# Fitting a nanobody to the helices of CggR

How does a binder cover exposed hydrocarbon when charged side chains stand right beside it? That is the problem at this site on the N-terminal DNA-binding domain of CggR. Its helices present leucine and isoleucine, which favor burial, among arginine, lysine and glutamate, which need water or a polar partner.

The target sequence: MFSSLEEEIELIKRHVTILRLVKELQPVGIIKLSDISGLPQHKVRYSLRILEKKGIIKPSSSGAVITEKAEELLSNLERDIRRIKRELDECLE

The starting nanobody: QLQLVESGGGLVQAGGSMRLSCAASRNIEFAPVGWHRQAPGKQRELVAKIYPEKTDYADSVKGRFTISRDNTKNTVYLQMNSLKVEDTAVYYCAAYDIRPNITYWGQGTQVTVSS

Folding the sequences together gives this model.
């Protein structure tokens, strides 16, 4: 149960890291993202594909750029994470 | 311009511990940051480096040193345990600024390990 959840959390953390870097560096490609993040290129490519599929980033002639959906996700990120933490804490009650 | 200020150095006996701090003048959350050291008469060497998604260590310090980051304070730390006389050096903090794509260095802090 928890090992599967921990794996999903690690994926979410990676995707958020890549998203924040795209926002900062856009337009940006896989090589630069890999160099700055420390992630291998294949993990960067996977994260970009997931973010693109969800409409959070989009391609351009010079690399990945963020969308309005990315701004909404990032602006709500702290609130959504805190809500999930509180829901998990309720398991201890 | 990015300014880096190291602190926490000094004199310590072999086997002891010490923590170095590297305070940045602005947000370095996404910047790779490294600790380097230079002993008298030797070339400067990378000791530890922290990226958003990984950390790297020189073989000579693995298991004894830990690099960490506190983004709320724009500070990177180097926790040094089980110190040896050969760890004596000036320790420098270096940060890769992703814009303008250059490396900034601090002035260094002296660590002296006595036997």
């Amino acid at each position: 149960m928890f090992s599967s959840l921990e794996e999903e959390i690690e994926l979410i953390k990676r995707h958020v890291t890549i998203l924040r870097l795209v926002k900062e560096l856009q337009p940006v490609g896989i090589i630069k993202l890999s160099d700055i993040s420390g992630l291998p290129q294949h993990k960067v490519r996977y994260s970009l594909r997931i973010l693109e599929k969800k409409g959070i980033i989009k391609p351009s002639s010079s690399g990945a750029v963020i969308t309005e959906k990315a701004e909404e996700l990032l602006s709500n990120l702290e609130r959504d994470i805190r809500r999930i933490k509180r829901e998990l804490d309720e398991c201890l009650e | 311009q990015l300014q880096l200020v190291e602190s926490g150095g000094g004199l310590v006996q072999a086997g002891g511990s010490m923590r170095l701090s590297c305070a940045a003048s602005r947000n370095i959350e996404f910047a790779p940051v490294g600790w380097h050291r230079q002993a008298p008469g030797k070339q400067r060497e990378l000791v530890a480096k922290i990226y958003p998604e990984k950390t790297d260590y020189a073989d000579s310090v693995k298991g004894r040193f830990t690099i960490s980051r506190d983004n709320t304070k724009n500070t990177v730390y180097l926790q040094m345990n089980s110190l040896k006389v050969e760890d004596t050096a000036v320790y420098y903090c270096a940060a890769y600024d992703i814009r303008p794509n250059i490396t900034y260095w601090g002035q260094g802090t002296q660590v002296t390990v006595s036997s």

Every structure and outcome here is computed rather than measured, with each effect judged by comparing predicted interfaces. Residues are numbered sequentially along each chain, without an antibody numbering scheme. Each design mutates the incumbent, the best nanobody so far, and its mutations carry forward only if it ranks higher.

## CDR1 and CDR2 against the helices and adjoining loop

The binder with p.Tyr51Asn is a weaker predicted hit than the incumbent. In CDR2, Tyr51 lies against target Ser37 and Gly38, where a helix turns into a loop. Glycine leaves the backbone accessible to a flat ring, and asparagine probably covers less of it, though the variant's placement is uncertain.

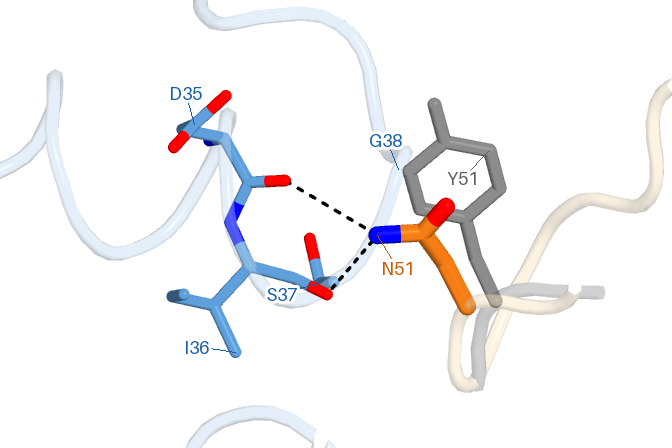
The p.Tyr51Asn site beside target Ser37 and Gly38, with the old side chain gray, the new one orange and target residues blue. Here and below, any dashes link polar atoms that lie close in one sampled model; the text counts only contacts that most of the models share.

The p.Tyr51Gly mutation seems to hurt predicted binding badly. No reliable complex emerges, but the chemistry suggests a cause: glycine leaves no side chain to cover target Ser37 and Gly38, and may also loosen CDR2.

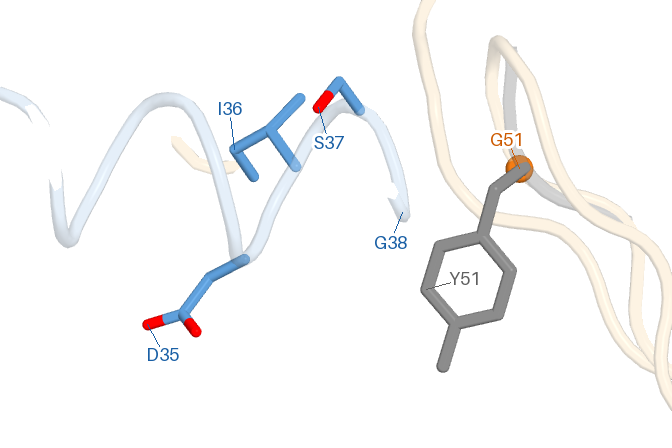
The p.Tyr51Gly variant laid onto the incumbent's pose, near target Ser37 and Gly38.

Built from the incumbent, the p.Phe30Tyr variant is modelled as the weaker binder. Phe30 in CDR1 rests against target Arg20 and Leu21. Tyrosine's added hydroxyl may be awkward to accommodate against their hydrocarbon, although its position cannot be established.

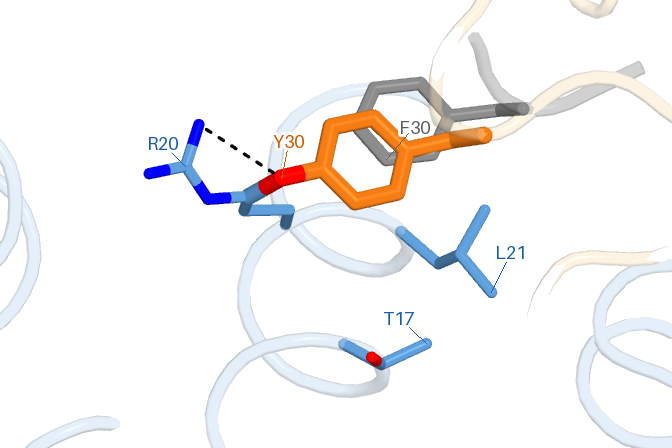
The p.Phe30Tyr site with target Thr17, Arg20 and Leu21.

The binder with p.Pro52Tyr and p.Glu53Arg is predicted to be a comparable hit, so the incumbent stays. Originally, Pro52 touches target Ser37, while Glu53 hydrogen-bonds to target Thr17, contacts Leu39 and makes a backbone-to-backbone hydrogen bond with Ser37. Now Tyr52 reaches target Arg20 and Leu21, and Arg53 touches Thr17 while bringing its positive charge near Arg20. Binder Phe30 loses Arg20, and binder Ile98 gains target Lys32. Gains and losses may cancel in this rearranged interface.

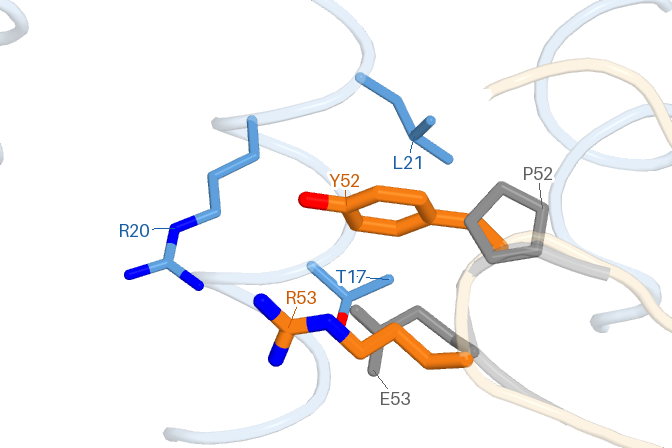
The p.Pro52Tyr and p.Glu53Arg sites near target Thr17, Arg20 and Leu21, with the old binder laid onto the new pose.

The p.Pro52Phe mutation appears very damaging to predicted binding. Proline restrains the backbone while making a compact contact with target Ser37. Phenylalanine cannot be placed with confidence; perhaps a ring is tolerated here only when the interface rearranges, as in the preceding double mutant.

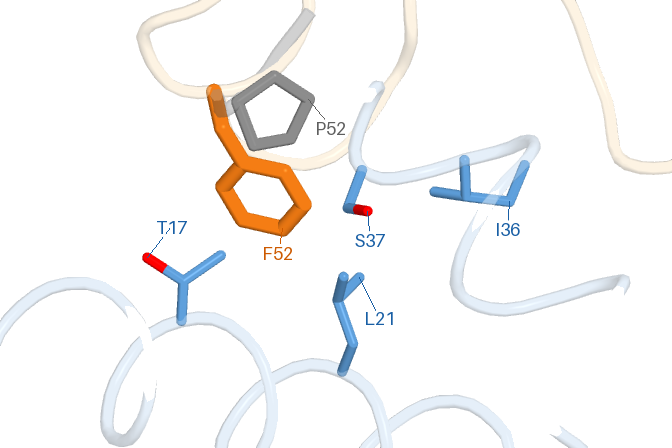
The p.Pro52Phe variant laid onto the incumbent's pose, near target Thr17, Leu21 and Ser37.

The p.Pro52Lys variant is expected to bind far more weakly than the incumbent. Its geometry is unresolved, but a long, flexible, charged side chain seems a poor substitute for the small ring beside target Ser37.

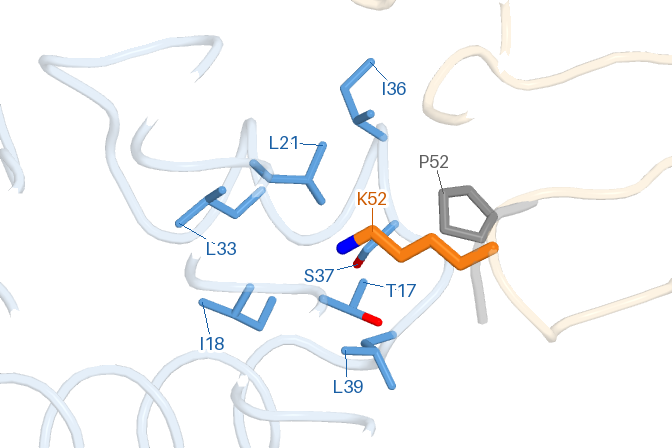
The p.Pro52Lys variant laid onto the incumbent's pose, among target Thr17, Leu21, Ile36, Ser37 and Leu39.

## Around target Ile36, Gly38 and Glu24

The binder with p.Lys54Asn and p.Arg99Ala is a weaker computed hit. Lys54 in CDR2 leans on target Gly38, while Arg99 in CDR3 only grazes target Glu24. Both mutations shorten a side chain and remove positive charge. The new arrangement is uncertain, and neither mutation can be blamed alone.

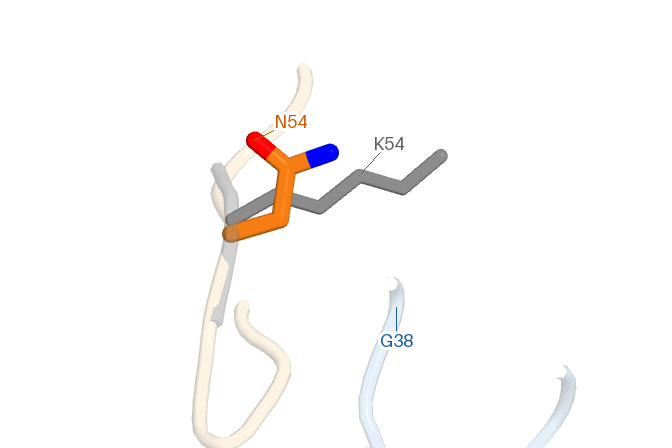
The p.Lys54Asn site beside target Gly38.

The p.Pro32Leu mutation seems to hurt modelled binding. Pro32 in CDR1 meets target Ile36. Leucine is also nonpolar, so its bulk or the lost backbone restraint is the likelier problem, though there is no dependable structure to check.

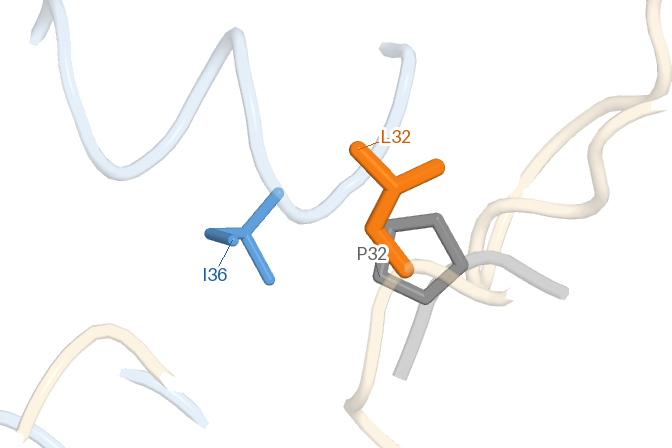
The p.Pro32Leu site facing target Ile36.

Made from the incumbent, the variant with p.Tyr51Gly and p.Arg99Lys is predicted to be much the weaker binder. It has no clear docking position. Lysine preserves the charge near target Glu24, while glycine removes the ring covering target Ser37 and Gly38. That removal is very costly alone and could explain this result.

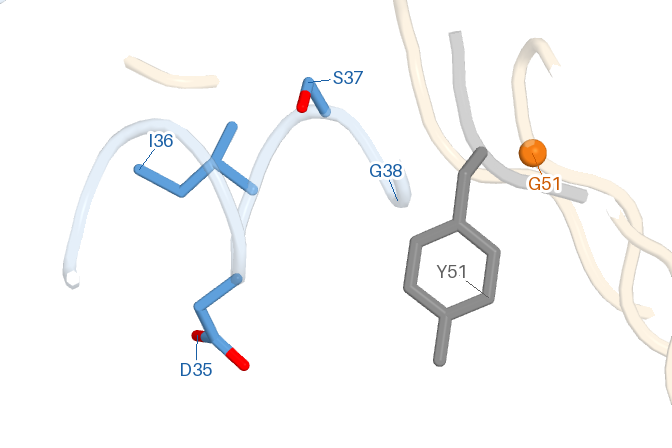
The p.Tyr51Gly site with target Asp35 through Gly38.

The binder with p.Tyr96Leu is a comparable predicted hit and is not kept. Tyr96 in CDR3 sits against target Ile36, which leucine scarcely reaches, and binder Asn101 loses its hydrogen bond to target Lys32. Neither contact appears essential in this background.

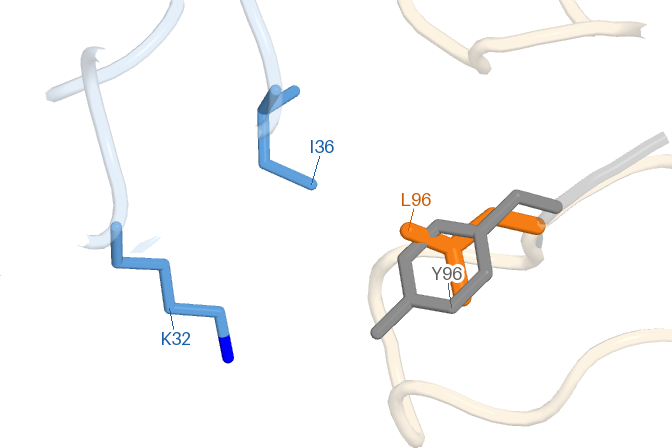
The p.Tyr96Leu site with target Lys32 and Ile36.

## The Arg20 and Leu21 patch and neighboring CDR2

The p.Phe30Leu mutation seems to help predicted binding, and this design becomes the incumbent. Leu30 keeps the contacts with target Arg20 and Leu21, while binder Asn101 loses its hydrogen bond to target Lys32. The contacts alone do not explain the gain; a smaller, branched side chain may simply fit this surface better.

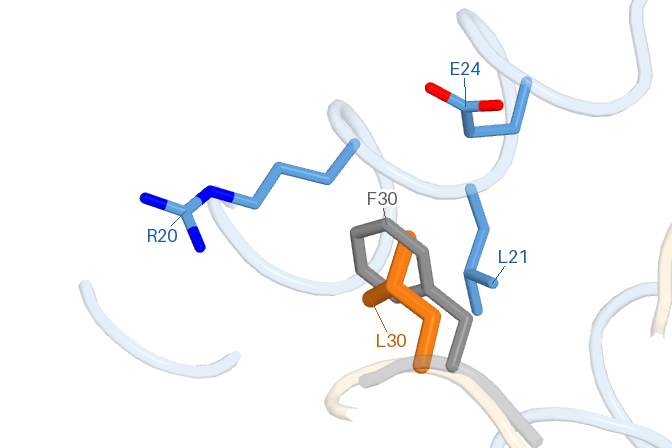
The p.Phe30Leu site with target Arg20, Leu21 and Glu24.

Built on the Leu30 incumbent, the p.Pro52Tyr variant is modelled as a far weaker binder. It gives up the proline beside target Ser37 without finding a convincing alternative fit. The earlier tolerance of Tyr52 may therefore depend on binder Arg53, Phe30 or both.

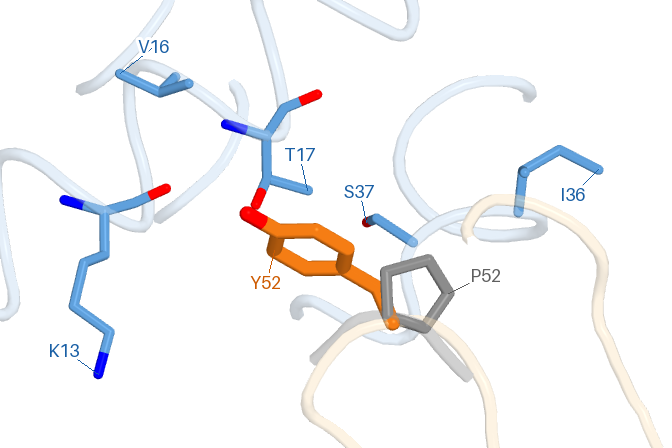
The p.Pro52Tyr variant laid onto the incumbent's pose, near target Lys13, Thr17 and Ser37.

The binder with p.Leu30Ile and p.Tyr51Asn is a weaker predicted hit. Ile30 retains target Arg20 and Leu21 and adds Glu24. Asn51 still touches target Ser37 and Gly38 and hydrogen-bonds to the backbone of Asp35 and Ile36. Such bonds replace bonds to water, so they may not repay the loss of a ring. That fits the result for Asn51 alone, though Ile30 could contribute.

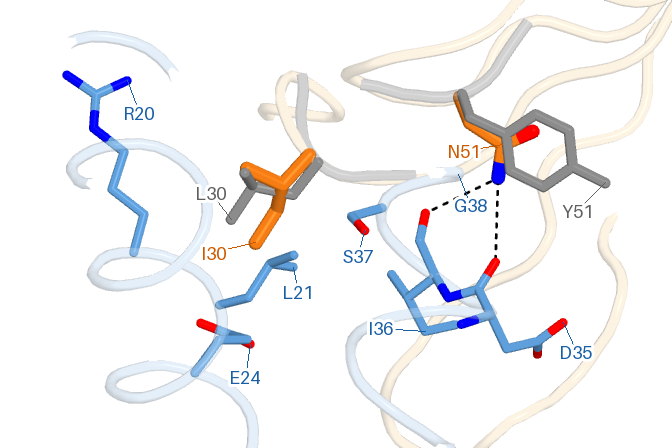
The p.Leu30Ile and p.Tyr51Asn sites with target Arg20, Leu21, Glu24 and Asp35 through Gly38.

Together, p.Leu30Ile and p.Glu53Asp seem to hurt computed binding severely. Aspartate keeps the charge but is one methylene shorter, and may fall short of target Thr17 and Leu39. Isoleucine changes the shape presented to target Arg20 and Leu21. The complex is poorly defined, and the two effects cannot be separated.

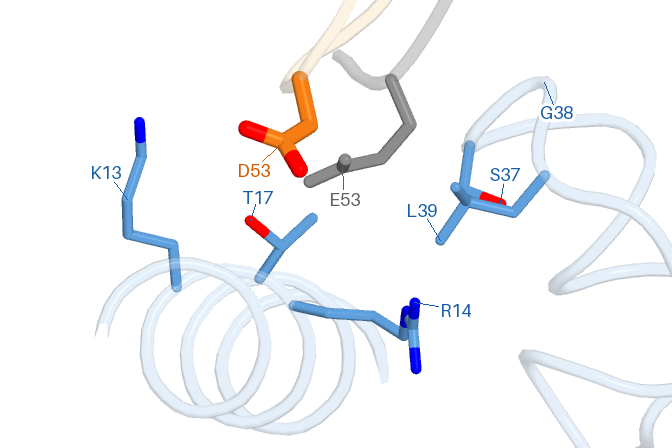
The p.Glu53Asp site near target Thr17, Ser37 and Leu39.

## CDR3, the Ile36 patch and the rim

Built from the Leu30 incumbent, the p.Tyr96Leu variant is the stronger predicted binder and takes its place. Here Tyr96 hydrogen-bonds to target Lys32 and rests on Ile36. Leucine loses that bond and only brushes Ile36, but binder Ile98 gains a contact with target Glu24, suggesting that CDR3 settles differently. The same mutation is neutral alongside Phe30, so its value appears to depend on context.

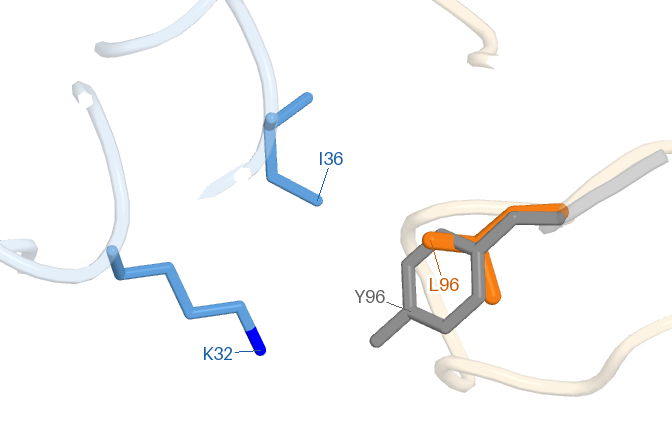
The p.Tyr96Leu site beside target Lys32 and Ile36.

The binder with p.Pro32Ile is a much weaker modelled hit than the new incumbent. Isoleucine still contacts target Ile36, but binder Ile98 loses target Glu24. Extra bulk in CDR1 may thus disturb how CDR3 sits.

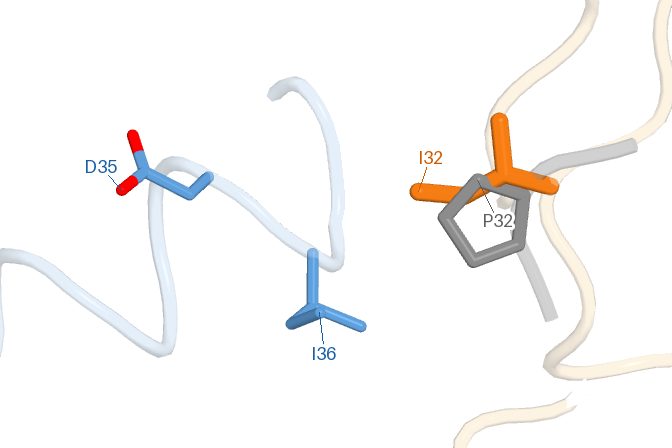
The p.Pro32Ile site with target Asp35 and Ile36.

The p.Arg99Tyr mutation seems to cut predicted binding sharply. Arg99 only skims target Glu24, Leu25 and Gln26, which hardly explains so large an effect. Lost attraction to Glu24 or an ill-fitting ring could be responsible, but the variant cannot be positioned reliably.

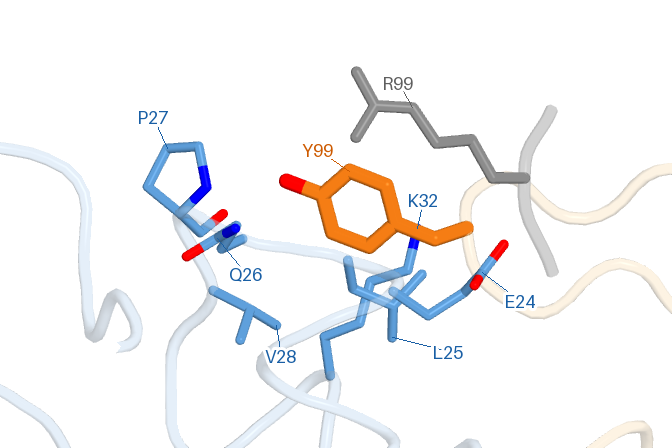
The p.Arg99Tyr variant laid onto the incumbent's pose, near target Glu24, Leu25 and Gln26.

Made from this incumbent, the p.Pro32Leu variant is expected to bind far more weakly. Its placement is again uncertain. Both larger aliphatic replacements fare worse than proline, suggesting that the contact with target Ile36 depends on compactness or rigidity.

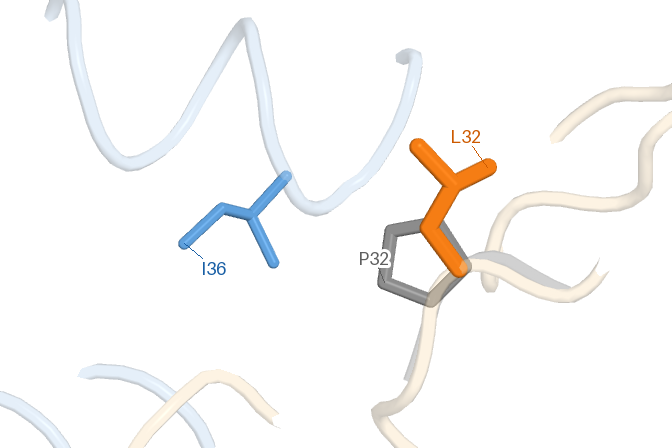
The p.Pro32Leu site next to target Ile36.

The binder with p.Thr55Ile and p.Pro100Leu is a stronger predicted hit, and both mutations are kept. Neither position, in CDR2 and CDR3 respectively, touches the target consistently before or after. However, binder Arg99 now lies against target Glu24 and forms a salt bridge with it. Removing the neighboring proline might let the arginine reposition, but no design isolates either mutation.

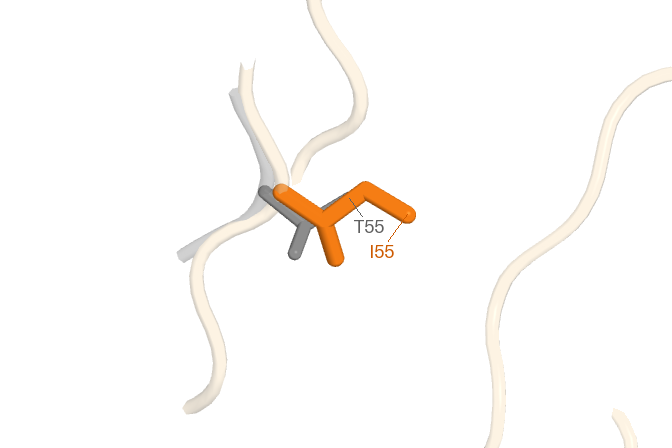
The p.Thr55Ile site, with no target residue close enough to draw.

## What this surface asks of a binder

The best design overall carries p.Phe30Leu, p.Thr55Ile, p.Tyr96Leu and p.Pro100Leu. It ranks far above the start, and its interface is predicted with confidence.

Its sequence: QLQLVESGGGLVQAGGSMRLSCAASRNIELAPVGWHRQAPGKQRELVAKIYPEKIDYADSVKGRFTISRDNTKNTVYLQMNSLKVEDTAVYYCAALDIRLNITYWGQGTQVTVSS

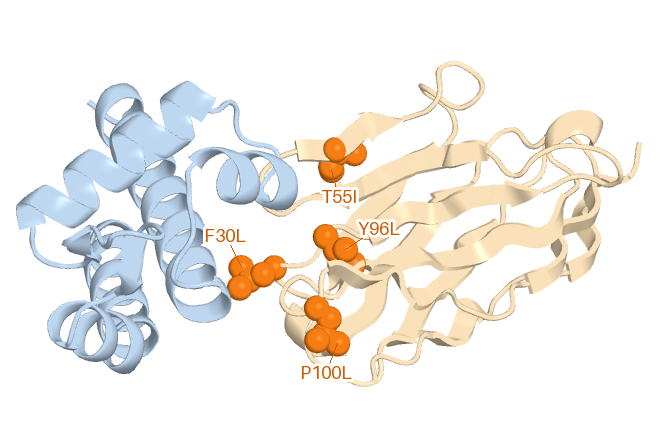
The whole final complex, with the target pale blue, the binder pale orange and side chains that differ from the start as orange spheres.

In CDR1, the predictions favor compact nonpolar side chains: Leu30 against target Arg20 and Leu21, and Pro32 against target Ile36. Binder Glu29, never varied here, adds a salt bridge to Arg20. In CDR2, they favor the Tyr51 ring over target Ser37 and Gly38, a rigid Pro52, and Glu53 with the reach to hydrogen-bond to target Thr17. Binder Lys54 also covers Gly38, though neither it nor Glu53 is tested alone.

In CDR3, the favored arrangement sets hydrophobic Ile98 against target Glu24, Leu25 and Ile36, with positive Arg99 paired to Glu24. Binder Leu96 and the combination of Ile55 and Leu100 seem to help indirectly.

The predictions argue against shrinking binder Tyr51, replacing Pro32 or Pro52 alone with something bulkier, or putting tyrosine at binder position 30 or 99. They favor a snug nonpolar fit with complementary charges beside it.